# Fitting a helical minibinder to a Chitinophaga lipocalin

How do you cover a greasy pocket when acidic side chains surround it? Burying nonpolar surface pays, but taking water away from a carboxylate costs energy unless a new partner steps in. That is the problem posed by our target, a lipocalin family protein from Chitinophaga.

Here is the target: MNKLKLALPLALAAVLFSCDKDDDKPKTIKEKIIGKWGFQSITSSKPITWEVGGEPTTDGFTHLATCVKDDYLVFKADNVLEENEGATKCDPQATQSTNTEWSIDGSNIEISGETFKFISVDGSTLKVSDVVDTEEQGEVTLTLVLKRK

And here is our starting binder, 82 residues long: EEEELTKEEAKEEMKEFIEEFFKGFFKKGGNPRAAFIFLLLLKSAIHKFAEKNGGNPELYAFAFREYRRFKEEIYQYRKSLR

In silico complex, binder last:
């Protein structure tokens, strides 16, 4: 998704009687991503094993420890990404947060050195996906859904 | 010692968990993909393992030092591919 495709909706809106003089410009995708995001779900396109000894499932989120489930990300305007331990720390001696990088370019979003496919963002939800090439299942798409905090 | 034997056994089991997770996420001879999600799972597994051993502070320190080392290695590896 790029800025040129977003311009087409603006042109259409202008055709609907441009008497609406207080229209604000729509936020860019980057602007919509900025902020604090917790984890809502992790799913796979095929059943996979999410922990040693577990049964294959498509729901990875339930296999996270509580101290991981409350972690969150802060996407900042200067392309800094804060990874925050949230309310509980798995390692009591860990620092509360660390900084890495993020960026978005079209349908590619970089998060902590990994390229994801950007799917969608709105006021409450950010969806990204990545593909693993597993030995037993072939390609499996993992979908990560973040919830704005 | 009994606690020391448990500590050494726990470290060995931890290494095996990491290797099994690594193999399960990557096709033989493939590059690491979905490393971010894998690291969330690894952090969870390490925490659960350390909890099973009574929350021993030395085990936590060992386990999360290995987690941070592995996370950094994956991060540097992925940067080198770009």
């Amino acid at each position: 998704m790029n800025k040129l495709k977003l311009a087409l909706p603006l042109a259409l809106a202008a055709v609907l009687f441009s008497c609406d003089k207080d229209d604000d410009k729509p936020k860019t995708i980057k602007e919509k991503i900025i902020g604090k995001w917790g984890f809502q779900s992790i799913t796979s396109s095929k059943p996979i094993t999410w922990e040693v000894g577990g049964e294959p499932t498509t729901d990875g989120f339930t296999h996270l420890a509580t101290c991981v489930k409350d972690d969150y990300l802060v996407f900042k305007a200067d392309n800094v990404l804060e990874e925050n331990e949230g309310a509980t720390k798995c390692d009591p001696q860990a620092t509360q947060s660390t900084n890495t990088e993020w960026s978005i370019d079209g349908s590619n979003i970089e998060i902590s050195g990994e390229t994801f496919k950007f799917i969608s963002v709105d006021g409450s939800t950010l969806k990204v996906s990545d593909v693993v090439d597993t030995e037993e299942q072939g390609e499996v798409t993992l979908t990560l859904v973040l919830k704005r905090k | 010692e009994e606690e020391e034997l448990t500590k050494e056994e726990a470290k060995e089991e931890m290494k095996e968990f990491i290797e099994e997770f690594f193999k399960g996420f990557f096709k033989k001879g493939g590059n690491p993909r979905a490393a971010f999600i894998f690291l969330l799972l690894l952090k969870s597994a390490i925490h659960k393992f350390a909890e099973k051993n009574g929350g021993n502070p030395e085990l936590y320190a060992f386990a999360f030092r290995e987690y941070r080392r592995f996370k950094e290695e994956i991060y540097q590896y992925r940067k080198s591919l770009r």

Every structure and outcome here comes from computation, with no laboratory measurement behind it.

The binder's second helix occupies the site, flanked by helices 1 and 3. Each trial makes swaps in the baseline, the best design so far. Swapped residues always belong to the binder, and the partners they touch belong to the target.

## Trial 1: F21L, A35S, L41H

In helix 1, F21 rests on target W50, E51 and V52. In helix 2, A35's backbone hydrogen-bonds to E114, and L41 meets W50 and L64.

Predicted affinity stands level with the baseline's, so we keep the baseline. H41 adds hydrogen bonds to G60 and H63, but L21 retains only V52 and S35 loses the backbone bond. Gains and losses may cancel.

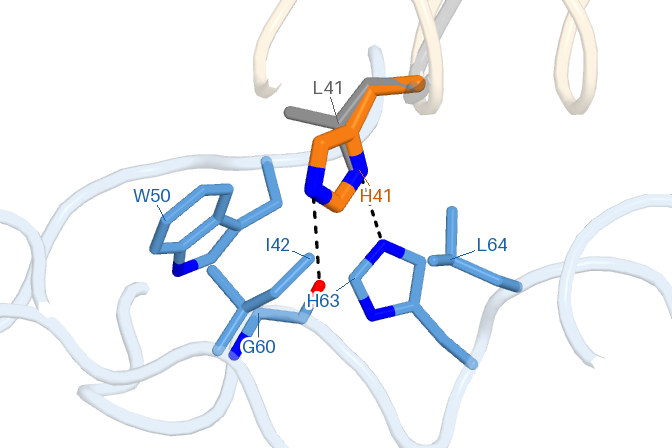
L41H, with the old side chain gray, the new one orange, and target residues including W50, G60 and H63 blue. Here and below, any dashes link polar atoms that lie close in one sampled model; a bond that most other predictions lack is treated as absent in the text.

## Trial 2: K28H, L40F, H47Y

Loop residue K28 bonds through its backbone to target E135. In helix 2, L40 touches F39 and V68, while H47 lies against C67 and C90, hydrogen-bonding to the latter.

Modelled binding is unaltered. Both hydrogen bonds go, but F40 and Y47 keep the same packing partners, which may matter more here.

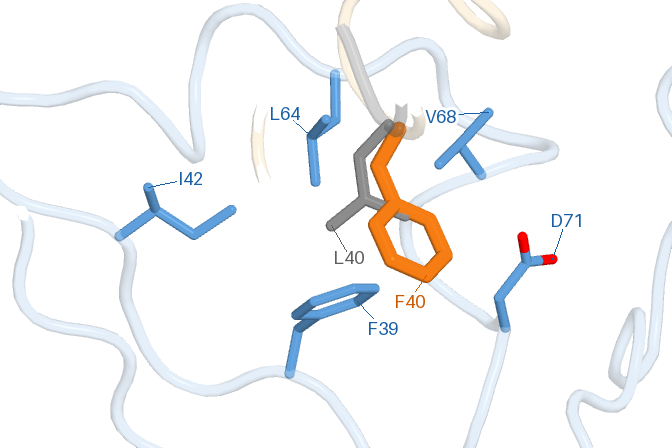
L40F beside target F39 and V68.

## Trial 3: G24F, Y60I

G24 in helix 1 only grazes target T134, and Y60 in helix 3 leans on P92.

On this prediction, the pair would make binding stronger, and it enters the baseline. F24 reaches T49, while I60 scarcely meets P92. A ring replacing glycine plausibly buries fresh surface, though we cannot separate the two swaps.

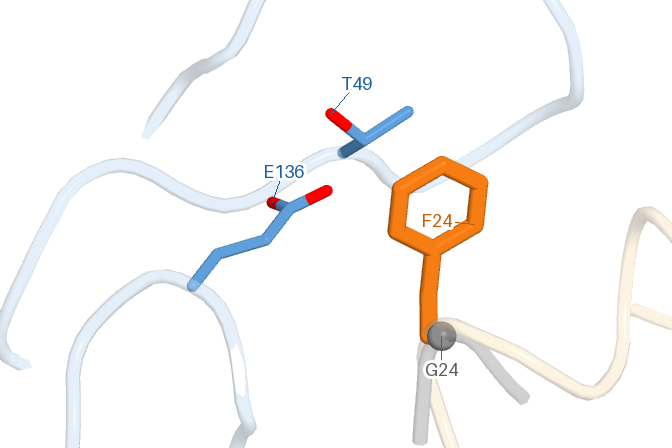
G24F with target T49 and E136.

## Trial 4: F25D, F64V

F25 in helix 1 brushes target W50, and F64 in helix 3 covers C90 and D91.

Computed affinity falls below the baseline's. D25 touches T134 but sits near the negative E135, and V64 loses C90. Charge repulsion and thinner packing could both contribute.

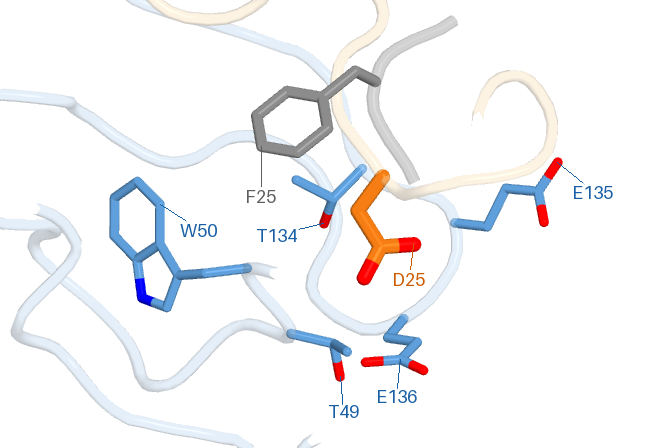
F25D near target W50, T134 and E135.

## Trial 5: F36Y, R68Y

F36 in helix 2 nestles among target F39, L73, I111, F116 and L144. R68 in helix 3 forms a salt bridge with D91.

The model reports essentially unchanged binding. Y36 trades L73 and I111 for S112, and Y68 gives up the bridge. The pocket apparently accommodates either ring, and we leave the baseline alone.

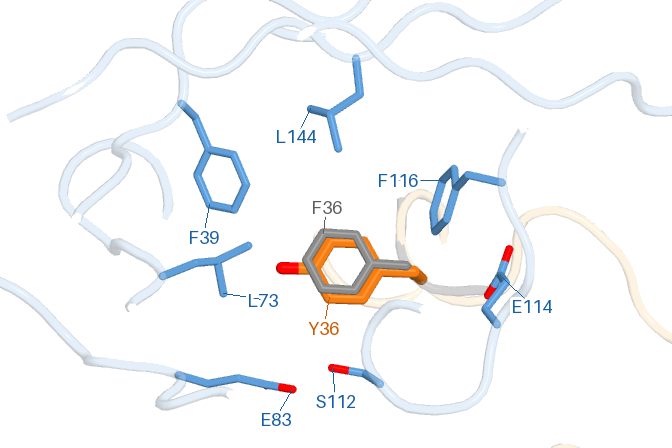
F36Y among target F39, L73, F116 and L144.

## Trial 6: F21D, A35H, K71E

F21 contacts target E51 and V52, A35's backbone bonds to E114, and K71 in helix 3 pairs with E83.

These swaps are predicted to weaken binding. H35 gains packing and a hydrogen bond to D130, but D21 hardly reaches V52 and E71 has no stable partner. Two added carboxylates facing an acidic surface probably outweigh the gain.

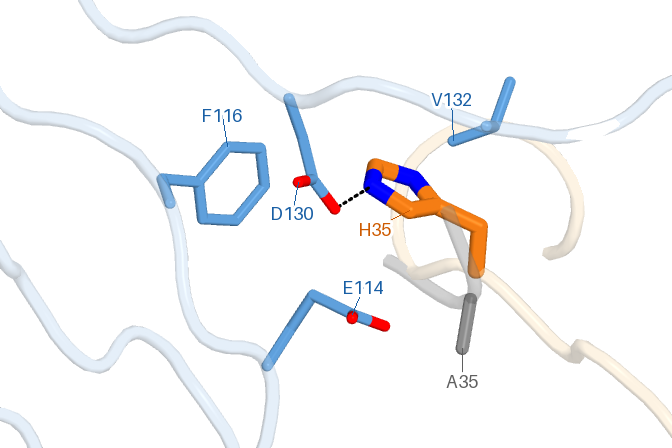
A35H with target E114, F116, D130 and V132.

## Trial 7: F21Q, L41F, R78Y

Again F21 starts against target E51 and V52. L41 touches W50 and L64, and R78 in helix 3 touches G113.

Predicted affinity rises above the baseline's, so we carry all three forward. F41 keeps leucine's partners and adds I42 and G60, Q21 largely withdraws, and Y78 stays on G113. Nearby, binder F24 gains E51 and binder F25 gains W50. Fuller aromatic packing is a likely explanation, although no swap is tested alone.

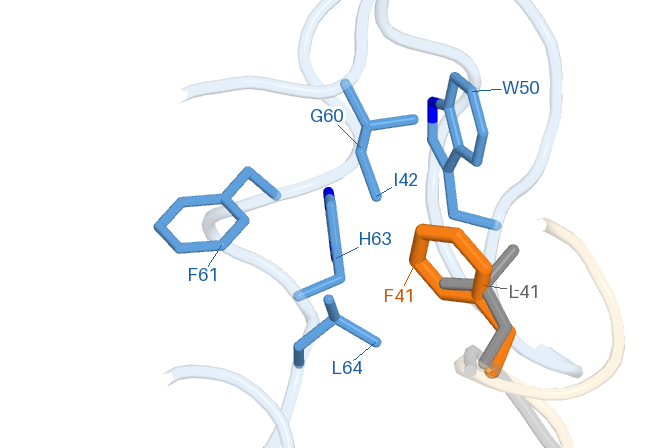
L41F among target I42, W50, G60 and L64.

## Trial 8: K27D, K71N

Both lysines make salt bridges, loop residue K27 with target E135 and K71 with E83.

The calculation shows impaired binding. Neither replacement holds a lasting contact, suggesting that at least one of these charge pairs is useful.

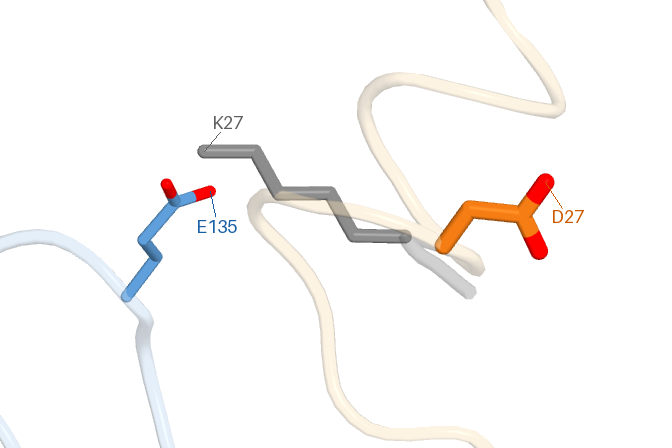
K27D with target E135.

## Trial 9: R33I, A34G

In the loop before helix 2, R33 pairs with target D130 and touches V132. A34's backbone bonds to both E114 and D130.

On this prediction, binding would be weaker. I33 keeps V132 and G34 keeps E114, but both links to D130 vanish. That loss is a plausible cause, and glycine may also loosen the loop.

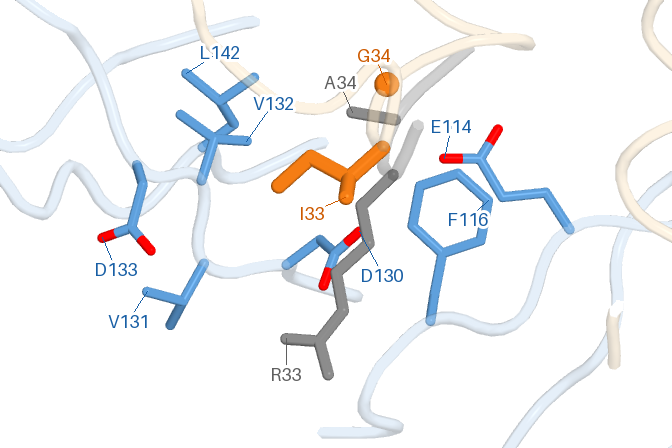
R33I and A34G near target E114, D130 and V132.

## Trial 10: E2K, E13A

Neither E2, near the binder's amino terminus, nor E13, in helix 1, has a consistent target partner.

Expected affinity stays level with the baseline's. The replacements make no steady contact either, so these charges are probably too remote to matter.

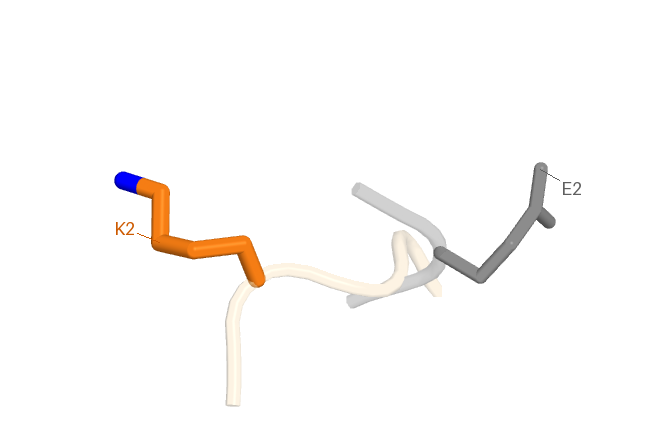
E2K, with the old binder overlaid on the new pose and no target residue close enough to draw.

## Trial 11: R33I, A34G, K48N

R33 and A34 hold target D130, along with V132 and E114 respectively. K48 in helix 2 pairs with E51, bonds to H63's backbone and touches A65.

Modelled binding suffers. I33 retains V132, while G34 and N48 make only glancing contacts. The loop swaps have already lost together, so K48N's own share is uncertain.

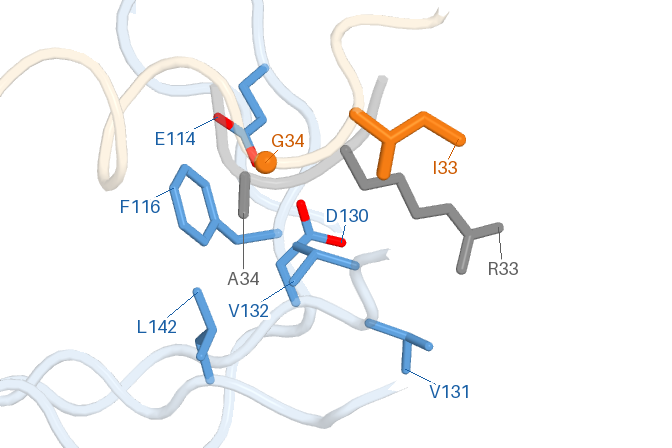
R33I and A34G beside target E114, F116 and D130.

## Trial 12: K27R, A34M, F38H

K27 pairs with target E135, A34 bonds to E114 and D130, and F38 in helix 2 rests on L142.

The prediction is for weaker binding. M34 packs widely, reaching F116 and L142, but drops the backbone bond to D130. R27 and H38 both disengage. Extra packing apparently fails to repay those losses, and notice that keeping a charge does not guarantee keeping its bridge.

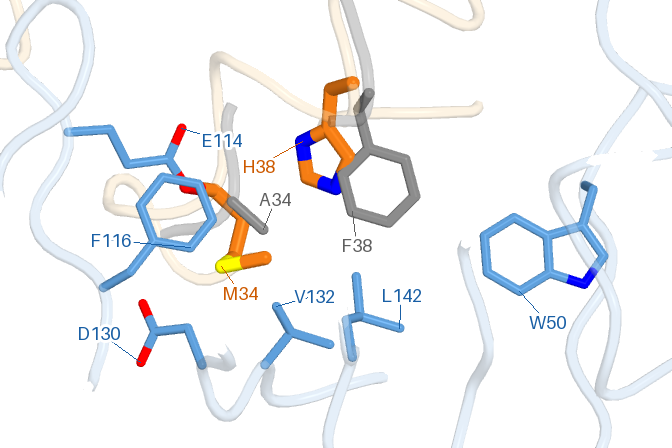
A34M and F38H with target F116, D130 and L142.

## Trial 13: K43L, K71R, Y75H

K43 in helix 2 lies along target V68 and C90 and bridges to both D71 and E85. In helix 3, K71 pairs with E83 and Y75 touches S112.

Computed affinity stands far below the baseline's. L43 keeps the packing but loses both bridges. R71 retains E83 and adds a hydrogen bond to T98, while H75 only skims S112. The leading suspect is K43L, which may leave two acids shielded from water without a countercharge, though it is not tested alone.

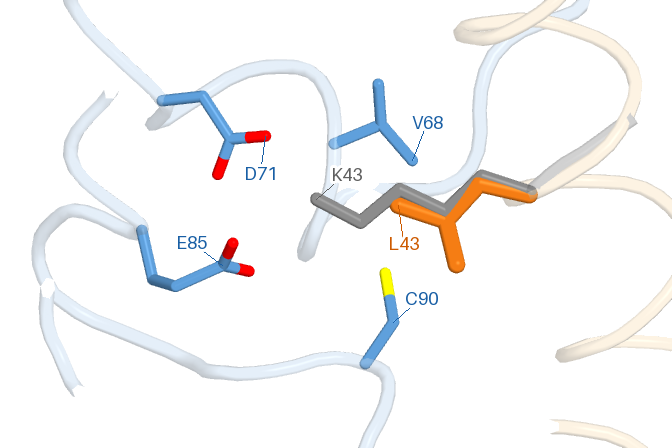
K43L among target V68, D71, E85 and C90.

## Trial 14: A34P, K52E

A34 makes its backbone bonds to target E114 and D130. K52 in helix 2 has no regular partner.

The model returns poorer binding. P34 touches V132 but makes neither bond, and E52 remains unengaged. Proline lacks an amide hydrogen and restricts the backbone, which could explain this, although the charge reversal may contribute.

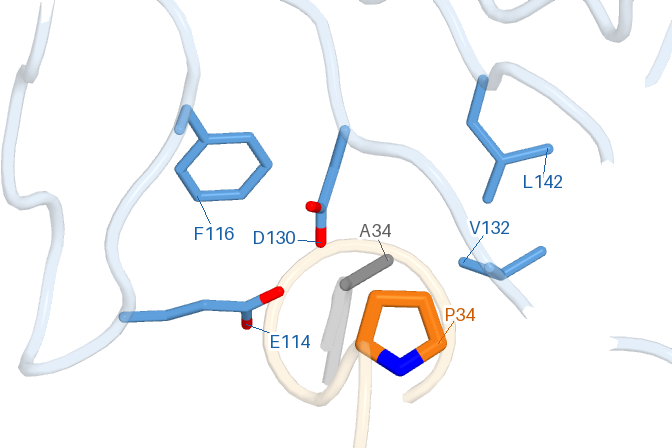
A34P near target E114, D130 and V132.

## Trial 15: L40Y, R68Q, Y75V

L40 contacts target F39 and V68, R68 pairs with D91, and Y75 touches S112.

On this prediction, binding would be about the same. Y40 adds contact with D71 and a hydrogen bond to E83, and V75 keeps S112. But Q68 loses the bridge, and binder F36 loses F39 and L144. The larger ring may gain at its neighbour's expense, and the baseline stays.

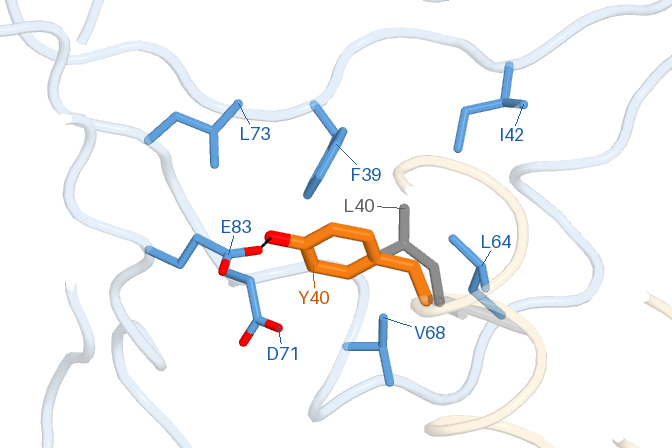
L40Y with target F39, V68, D71 and E83.

## Trial 16: F24W, F38I, F41L

F24 covers target T49, E51 and V52, F38 touches L142, and F41 fits among I42, W50, G60 and L64.

Predicted affinity drops below the baseline's. W24 exchanges E51 for W50, I38 loses contact, and L41 gives up I42 and G60. This fits a benefit from phenylalanine at 41 without proving it.

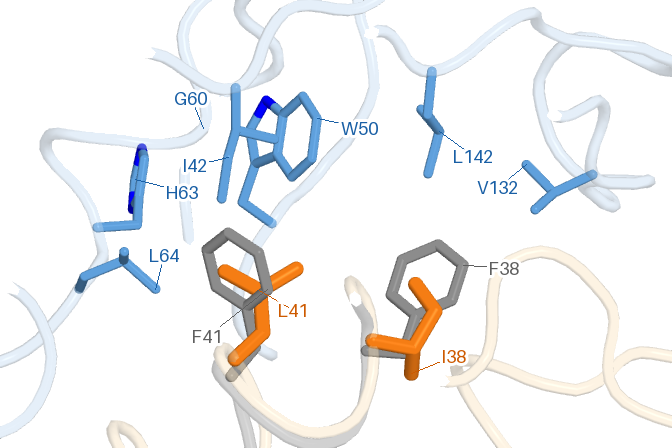
F41L and F38I with target I42, W50, G60 and L142.

## Trial 17: F24Y, F41Y, R68L

F24 again lies over target T49, E51 and V52, F41 occupies its niche by W50, and R68 pairs with D91.

Computed binding is impaired. Y41 keeps its packing and adds a bond to G60's backbone, Y24 loses E51, and L68 loses D91. Because that bridge has gone before without a net penalty, the hydroxyls may be costly to bury, but the contacts don't settle it.

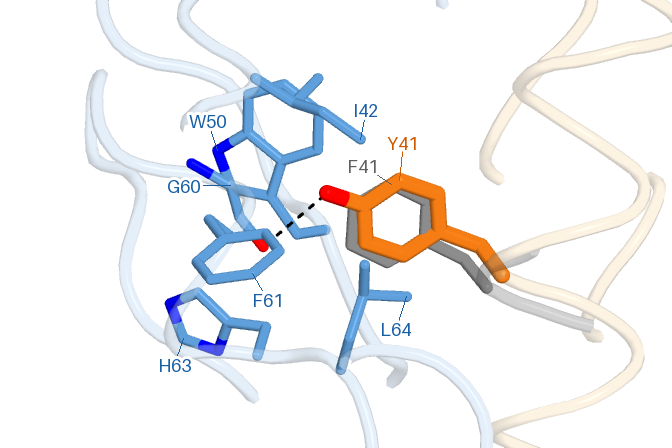
F41Y among target I42, W50, G60 and L64.

## Trial 18: F25I, R33I, A34P

F25 rests on target W50, R33 holds D130 and V132, and A34 bonds to E114 and D130.

These swaps are expected to make binding weaker. I25 disengages, I33 moves to L142, and P34 lies against F116 and D130 without hydrogen bonding. Binder K71 also loses its bridge. Nonpolar contact again seems a poor substitute for the loop's polar links.

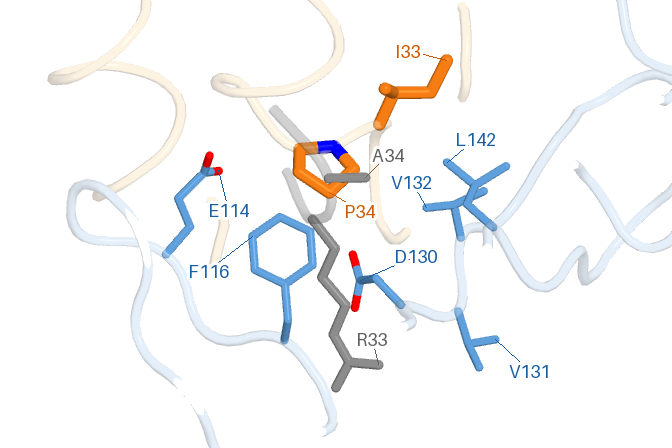
A34P and R33I near target F116, D130 and L142.

## Trial 19: A34N, K48Y, I60Y

A34 bonds to target E114 and D130, K48 engages E51, H63 and A65, and I60 grazes C90, D91 and P92.

Modelled affinity stands below the baseline's. N34 touches F116 and hydrogen-bonds to D130, but its backbone bonds are gone. Y48 keeps A65 and bonds to L64's backbone, abandoning E51 and H63, while Y60 regains P92. The lost polar links probably outweigh the new contacts.

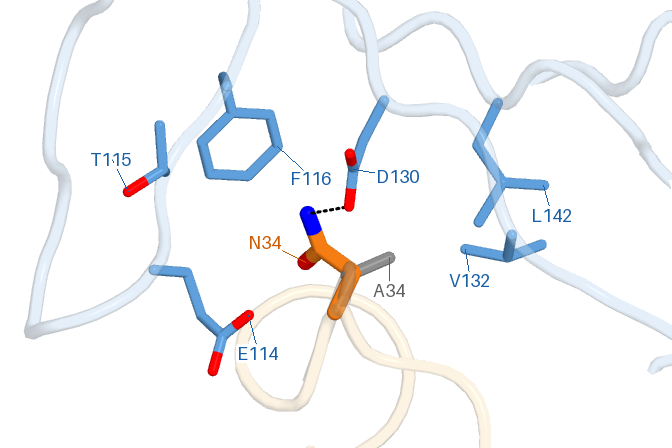
A34N with target E114, F116 and D130.

## The design with F21Q, G24F, L41F, Y60I and R78Y

The best design overall comes from trial 7, and it is predicted to bind far better than the start.

Here is its sequence: EEEELTKEEAKEEMKEFIEEQFKFFFKKGGNPRAAFIFLLFLKSAIHKFAEKNGGNPELIAFAFREYRRFKEEIYQYYKSLR

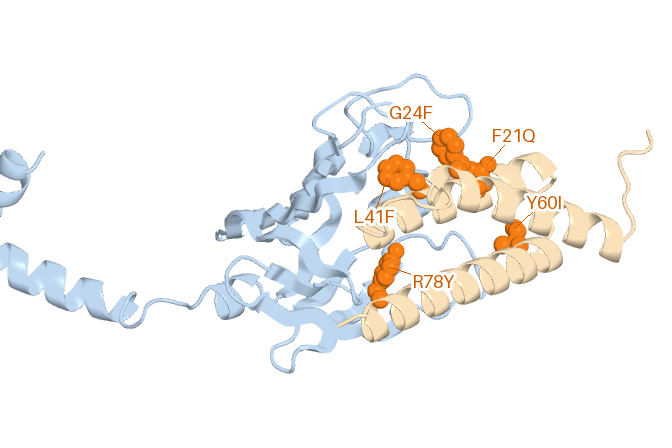
The whole final complex, with the target pale blue, the binder pale orange, and side chains that differ from the start as orange spheres.

So what does this target want? The predictions favor a nonpolar core on helix 2, with binder F36 in the pocket around target F39 and F116, supported by binder I37, F38 and L40. They also favor phenylalanines at binder positions 24, 25 and 41, gathered around the target's T49 to V52 loop, although the gains come from grouped swaps. Tyrosine appears tolerated at 36 and 40.

Around that core, the predictions favor positive side chains that meet the target's acids. Binder K43, paired with D71 and E85, looks especially important, alongside K27 with E135, R33 with D130, K48 with E51 and K71 with E83. The bridge from binder R68 seems more dispensable. At binder position 34 they favor alanine, whose backbone reaches both E114 and D130; every replacement tried loses the backbone bond to D130 and belongs to a design predicted to bind less well.

They argue against placing acids near the target's acids, removing the charge at 43, putting glycine or proline at 34, and trading well-placed polar links for extra packing.